# Fitting a nanobody to Vibrio DNA polymerase III subunit beta

How can a binder cover a surface where greasy side chains lie among charged ones? This site on DNA polymerase III subunit beta, from Vibrio, mixes both kinds across its strands and adjoining loops. Burying nonpolar groups is generally favorable, but taking water away from a charge is costly unless a partner compensates.

Target sequence: MKKLALALFVLMITACTSPSSNLSKINWTQGNLAALSDTAVQLKSNLWIDKMPKVDGTTENQSLNGTLMLDTSGELSAELVVQMVVIKQKDNTWIVQGDETELRTLSENLWEVVFTTEIPVDVEKRVHVALELSDKNGDVWLVERNVAIDKVY

Starting nanobody: QVQLVESGGALVQPGGSLRLSCAASGFTSRTALMRWYRQAPGKEREWVATIYLLDGTTAYEDSVKGRFTISRDDARNTVYLQMNSLKPEDTAVYYCAKLIPDPVTGRMVFSWGQGTQVTVSS

This is the structural model for those sequences.
């Protein structure tokens, strides 16, 4: 078996974990603090919409931007994966796939997950945010309720 | 705390060029966007250009399109404004701003530089 074929097989296995099945596992009443292995992780969500003109000059471009800060009790694994971000508002639910996010290390104890998504949120109301993280030891969800969306001019 | 320092402002003749720099120090997150604004004497501050730090997307105010270019150097945590074909109307104090999360409130706020003077006159 060639190395390229093995890599594709591994990627296909990880791609077979359906995000939709993960939505039923979200406990929207849990908190923004969880343990991943031996490390505590706390989520603080920063959501915003840019109200200035975009590239094509249209004024009705509601890209939702997110900066999800992770404050940790120690260094997280280099193998940490963002699986998805889920935005819930009333009866509506939207998914940002992990490959649409960027995970950045700001310091040993401060990480950020950033994304931009085109979803029709009501910017005048709060949302609930869920973040799924995984490493080789398992998956964890972090939930923050009643997150405001900032309008940025 | 993020500090932004603009540089590169000068007196130039109409038709000339300048390159402004905005160096960020302290907190080095590249989480949102950076913009250039300008303020002429007696006028309100106006937006000039935006660069989105996640994907490098740019946007410009109509009067500067085709003449100004915003760009970045992520390794230096610096944003540039290349200004070509300068006109007297471009005379202003130019400010850079970086959108950052406030660590206390979680709200998105701008951190502002002190500005650099650009004067276009013969």
């Amino acid at each position: 078996m060639k190395k390229l074929a093995l890599a594709l097989f591994v990627l296909m296995i990880t791609a077979c974990t359906s995000p939709s099945s993960n939505l039923s596992k979200i406990n929207w009443t849990q908190g923004n603090l969880a343990a991943l292995s031996d490390t505590a992780v706390q989520l603080k969500s920063n959501l915003w919409i840019d109200k200035m003109p975009k590239v094509d000059g249209t004024t009705e471009n509601q890209s939702l931007n997110g900066t999800l800060m992770l404050d940790t009790s120690g260094e997280l694994s280099a193998e940490l994966v963002v699986q998805m971000v889920v935005i819930k508002q009333k009866d509506n639910t939207w998914i940002v796939q992990g490959d649409e996010t960027e995970l950045r290390t700001l310091s040993e104890n401060l990480w950020e997950v950033v994304f931009t998504t085109e979803i029709p949120v009501d910017v005048e109301k709060r949302v609930h945010v869920a973040l799924e993280l995984s490493d080789k030891n398992g998956d964890v969800w972090l939930v923050e309720r009643n997150v405001a969306i900032d309008k940025v001019y | 705390q993020v500090q932004l320092v603009e540089s590169g402002g000068a007196l130039v003749q109409p038709g000339g060029s300048l390159r402004l720099s905005c160096a960020a120090s302290g907190f080095t997150s590249r989480t949102a966007l950076m913009r250039w604004y300008r303020q002429a004497p007696g006028k309100e501050r106006e937006w000039v250009a935006t660069i989105y730090l996640l994907d490098g997307t740019t946007a410009y105010e109509d009067s500067v399109k085709g003449r100004f270019t915003i760009s970045r150097d992520d390794a230096r945590n610096t944003v540039y404004l290349q200004m070509n074909s300068l006109k007297p109307e471009d005379t202003a104090v130019y400010y850079c701003a970086k959108l950052i999360p406030d660590p206390v409130t979680g709200r998105m706020v701008f951190s502002w530089g002190q500005g650099t003077q650009v004067t276009v006159s013969s």

Numbering runs sequentially along each chain and follows no antibody scheme. Each step makes one or more replacements in the reference, the best design so far. Every structure here, and every gain, loss or tie, is a computed estimate rather than a measurement.

## Step 1: R30S + L99P

Is the target predicted to be bound less tightly after R30S + L99P? Yes, far less tightly, and both are discarded.

In the reference, CDR1's R30 only grazes target R104 and E112, while CDR3's L99 rests on target W48 and V152. The variant cannot be placed reliably. Proline may distort CDR3, but the two effects cannot be separated.

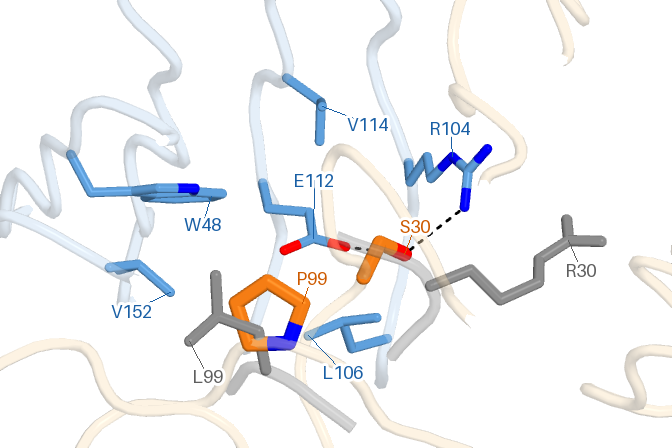
R30S + L99P near target W48, R104, E112 and V152, with old side chains gray, new ones orange and target residues blue. The close-ups each come from a single predicted structure, whose polar contacts are dashed; the text counts only contacts that most of the models share.

## Step 2: R35S

Does R35S improve predicted binding to the target? No, it makes it much worse, so arginine stays.

R35, in CDR1, forms a salt bridge with target D50 and lies against target M52. With serine, no convincing complex emerges. A short, neutral side chain probably leaves the aspartate without its charge partner.

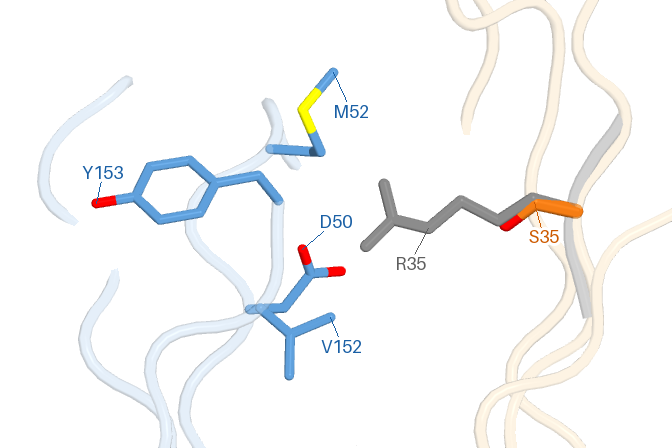
R35S laid onto the reference pose, with target D50, M52, V152 and Y153.

## Step 3: L54H + R107N

Does L54H + R107N improve modelled binding, or is it a liability? It's a liability, and neither is kept.

CDR2's L54 nestles against target E102, V114 and F115, whereas histidine merely brushes target T116. In CDR3, asparagine gives up R107's salt bridge to target D150. Either loss could contribute.

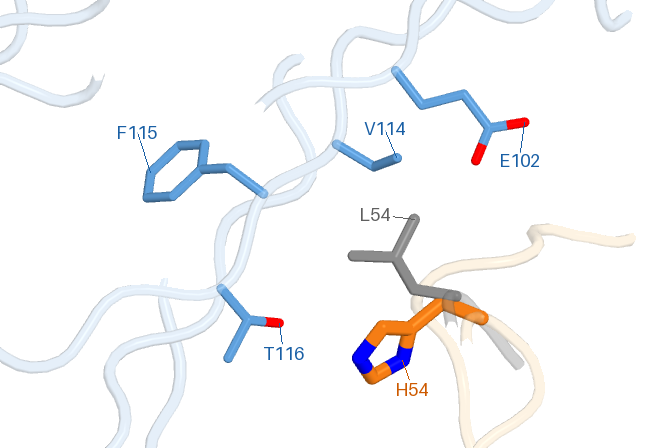
L54H beside target E102, V114, F115 and T116.

## Step 4: T31Q + L54M

Should we expect a looser hold on the target after T31Q + L54M? No, about an equal one, and the reference stands.

Neither threonine nor glutamine makes a lasting contact from CDR1 position 31 here. Methionine at binder position 54 retains only the packing on target V114, which suggests that another sizeable nonpolar side chain can serve.

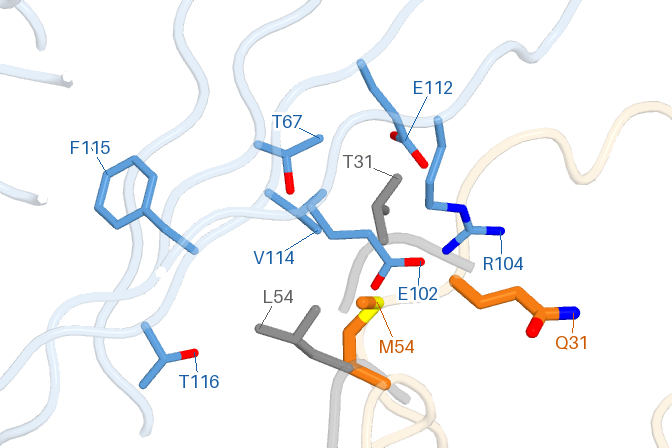
T31Q + L54M with target T67, E102, E112, V114 and F115.

## Step 5: R35Q + R107S

Does R35Q + R107S improve computed binding? No, it makes it far worse, and the pair is dropped.

The binder loses the arginines that pair with target D50 and D150, and its placement becomes uncertain. Glutamine can donate hydrogen bonds but has no charge. Given step 2, the replacement at 35 may be enough to explain the result.

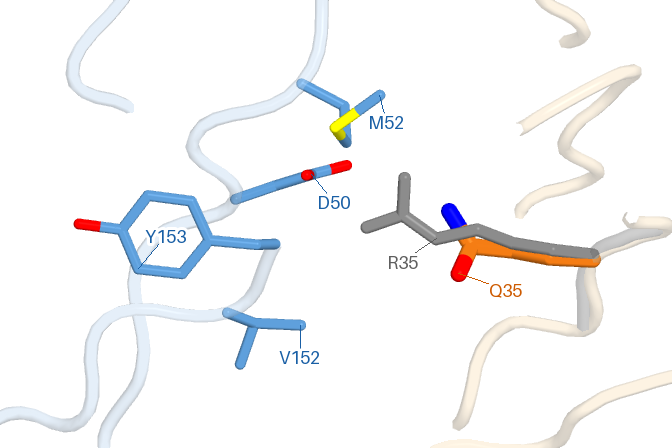
R35Q superimposed on the reference pose, near target D50 and M52.

## Step 6: L54A + R107K

Is L54A + R107K a predicted improvement or a liability? A liability, so the reference is unchanged.

Lysine preserves the salt bridge to target D150, but alanine makes no steady contact, and binder A32 loses its packing on target W48. New hydrogen bonds, from binder T31 to target T67 and binder R35 to the backbone of target Y153, apparently fail to compensate. Lost leucine packing is a plausible cause, though it is not isolated.

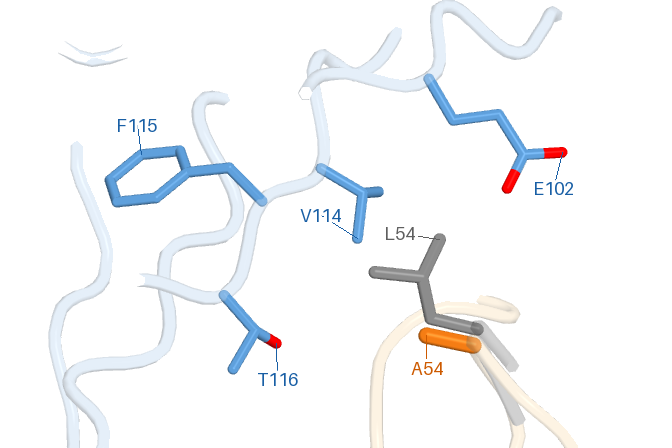
L54A with target E102, V114, F115 and T116.

## Step 7: L33Y

Will the target be bound less tightly in the model after L33Y? Yes, much less tightly, and leucine remains.

L33, in CDR1, sits against target W48. The tyrosine variant has no dependable binding arrangement, perhaps because its rigid ring and hydroxyl need more room than this spot offers.

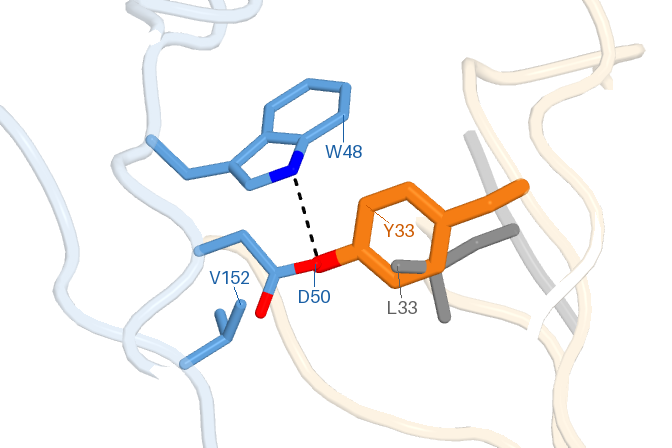
L33Y near target W48, D50 and V152.

## Step 8: T58V + M108Y

Does T58V + M108Y improve predicted binding? No, it makes it worse, and neither carries forward.

CDR2 position 58 only skims target V55 either way. In CDR3, tyrosine keeps M108's packing on target N46 and W48, but trades packing and a backbone hydrogen bond with target D150 for packing and a hydrogen bond with target T67.

Although binder R35 gains its bond to target Y153, binder L54 and P101 lose packing, and binder R107 approaches the like-charged target R126. The ring may be nudging the interface out of register.

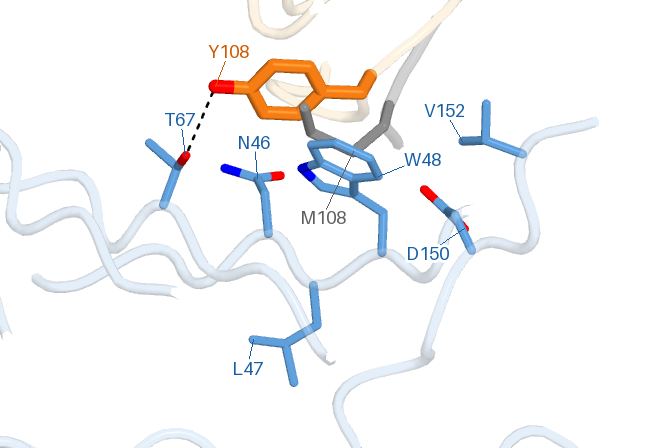
M108Y among target N46, W48, T67 and D150.

## Step 9: Y52W

Does Y52W improve computed binding, or is it a liability? It's a serious liability, so tyrosine stays.

CDR2's Y52 hydrogen-bonds to target D50 and lies against both it and target K54. With tryptophan, no reliable complex is found. The missing hydroxyl, the larger ring or both may be responsible.

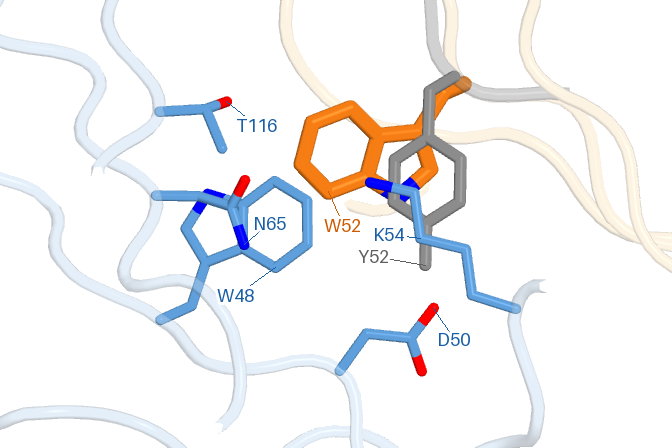
Y52W beside target W48, D50 and K54.

## Step 10: P101Y

Is weaker binding expected after P101Y? Yes, far weaker, and proline is retained.

P101, in CDR3, rests on target N46, while the tyrosine variant cannot be positioned with confidence. Proline restricts the backbone, so this replacement may loosen a useful loop shape as well as add bulk.

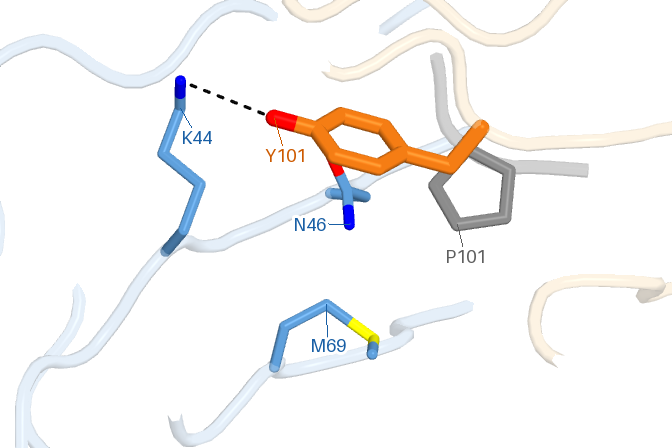
P101Y near target K44, N46 and M69.

## Step 11: R35F + M108Q

Does R35F + M108Q improve modelled binding? No, it makes it much worse, and both are set aside.

Phenylalanine cannot reproduce R35's salt bridge to target D50, and glutamine puts a polar amide where M108 meets target N46, W48 and D150. No trustworthy pose results. This fits the earlier losses at binder position 35 and says little about M108Q alone.

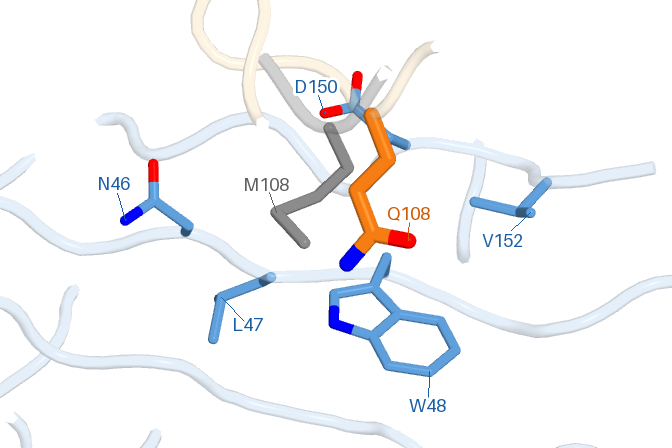
M108Q laid onto the reference pose, with target N46, W48 and D150.

## Step 12: A32G

Does A32G improve predicted binding, or is it a liability? It improves it, and the variant becomes the reference.

Removing this CDR1 methyl group reduces packing on target W48 to a light touch, while binder R35 gains a hydrogen bond to the backbone of target Y153. Glycine may let the loop settle differently. That bond also appears in steps 6 and 8, however, so the contacts do not fully explain the gain.

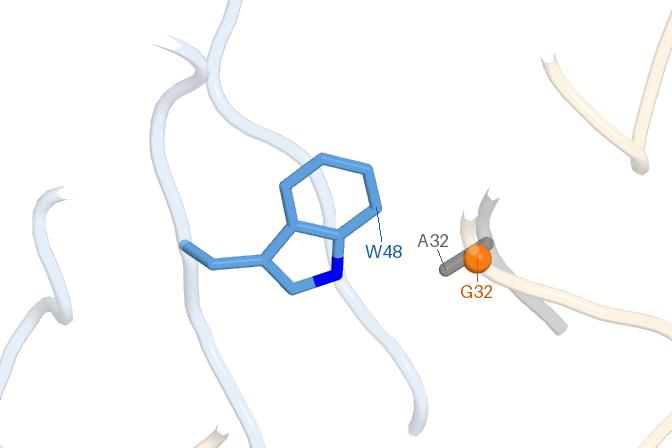
A32G next to target W48.

## Step 13: G106Y

Is the target predicted to be held less tightly after G106Y? No, about equally tightly, and the reference keeps its glycine.

G106, in CDR3, hardly reaches target K44 and N46, whereas tyrosine lies against K44. The ring seems to fit, but the added contact brings no clear benefit by itself.

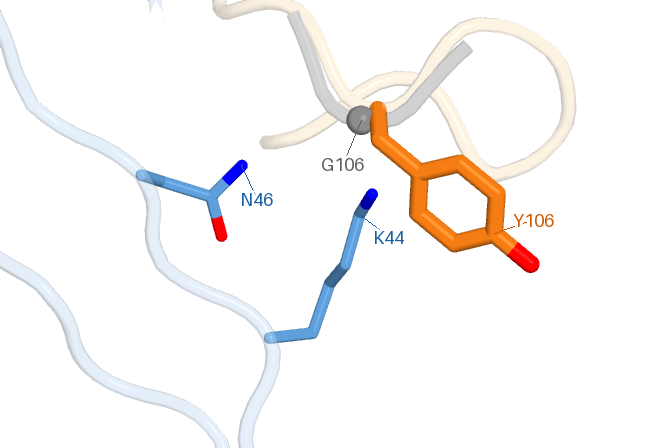
G106Y beside target K44 and N46.

## Step 14: T31S + G106Y

Does T31S + G106Y improve computed binding? Yes, and both join A32G in the reference.

Going into this step, binder T31 hydrogen-bonds to target T67 and E112 and touches target V114. Serine keeps all three contacts. Binder Y106 both packs against and hydrogen-bonds to target K44. The binder also gains a bond from its R30 backbone to target E112, and packing from its P101 to target M69.

Since G106Y alone is neutral, serine appears to matter, perhaps by allowing a closer fit. Whether it needs the tyrosine is untested.

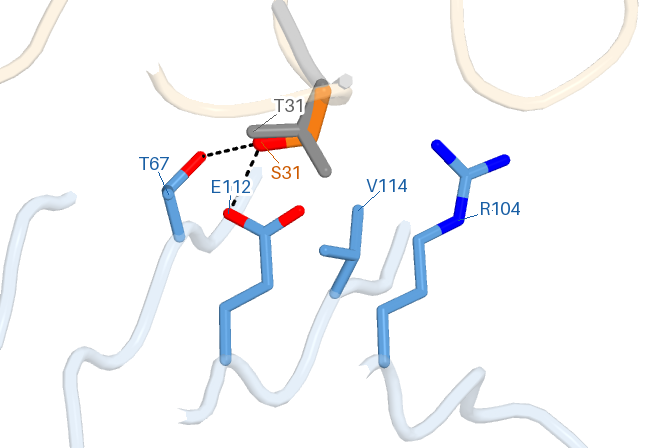
T31S with target T67, R104, E112 and V114.

## Step 15: L99W

Does L99W help modelled binding, or is it a liability? It helps, and it enters the reference.

Tryptophan keeps leucine's contacts with target W48 and V152 and extends to target D150. Binder P101 gains contact with target T67, while binder Y106 adds packing on target M69 and a backbone hydrogen bond to target N46.

The broader CDR3 contact seems to outweigh the loss of binder R107's packing and salt bridge with target D150, and of a backbone bond from binder R30 to target R104.

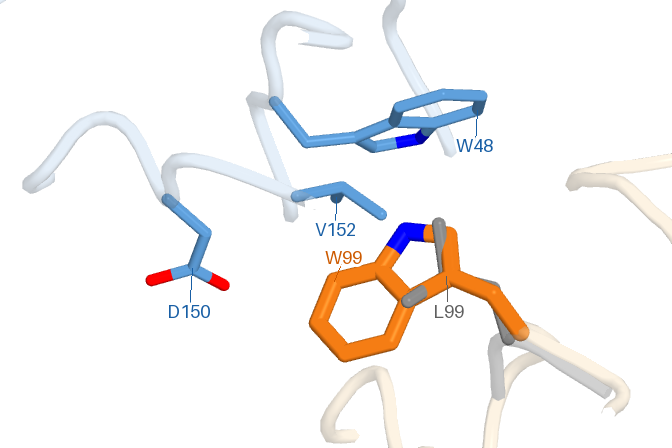
L99W near target W48, D150 and V152.

## Step 16: R35N

Do the predictions show the target bound less tightly after R35N? Yes, far less tightly, so the reference stands.

R35 engages target D50, M52 and the Y153 backbone. Asparagine makes no lasting contact, and the nanobody takes a different pose. Arginine's charge and reach probably help fix the binder's orientation.

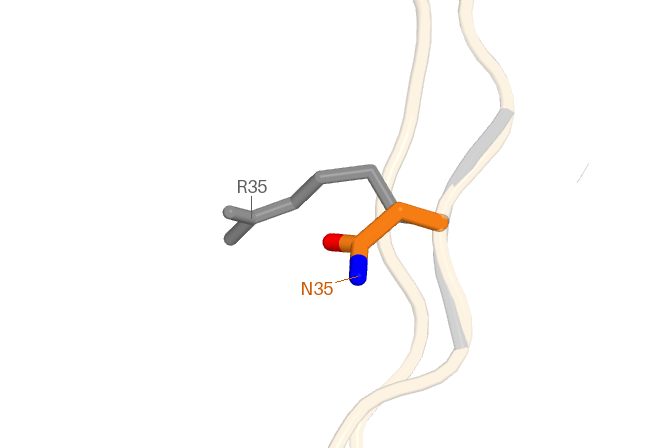
R35N with the old binder laid onto the new pose, where no target residue is close enough to draw.

## What the target asks of a binder

The best design carries T31S + A32G + L99W + G106Y. It is predicted to bind far better than the starting nanobody, with a confidently modelled interface.

Final sequence: QVQLVESGGALVQPGGSLRLSCAASGFTSRSGLMRWYRQAPGKEREWVATIYLLDGTTAYEDSVKGRFTISRDDARNTVYLQMNSLKPEDTAVYYCAKWIPDPVTYRMVFSWGQGTQVTVSS

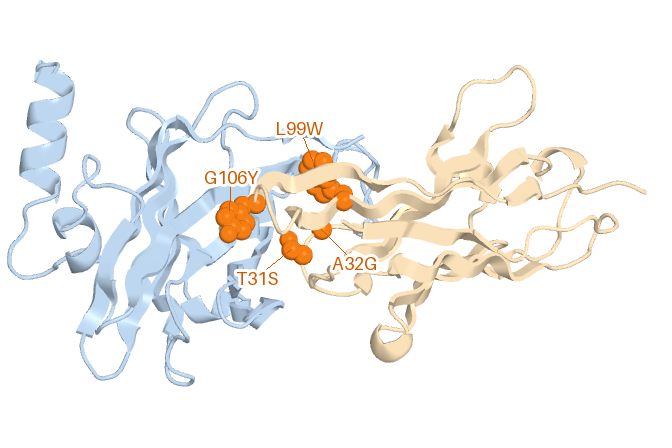
The whole final complex, with the target pale blue, the binder pale orange and side chains that differ from the start as orange spheres.

The predictions favor giving target D50 two partners, a salt bridge from binder R35 and a hydrogen bond from binder Y52. Around target W48 they favor nonpolar cover from binder L33, W99 and M108. A sizeable nonpolar side chain at binder position 54, leucine or methionine, suits target V114. The binder's framework Y37 and W47 also contact the target, but are never varied.

In the binder's loops, the predictions favor glycine at 32, proline at 101, and serine at 31 together with tyrosine at 106. The salt bridge from binder R107 to target D150 appears dispensable, since in the final design that arginine pairs with target E144.

The clearest thing to avoid is replacing binder R35, as every variant lacking it fares far worse. Larger aromatic rings are also disfavored at binder positions 33, 52 and 101, and probably at 108, while proline is suspect at 99. Added bulk pays off only in particular places, apparently where it extends the packing and leaves the partners of target D50 undisturbed.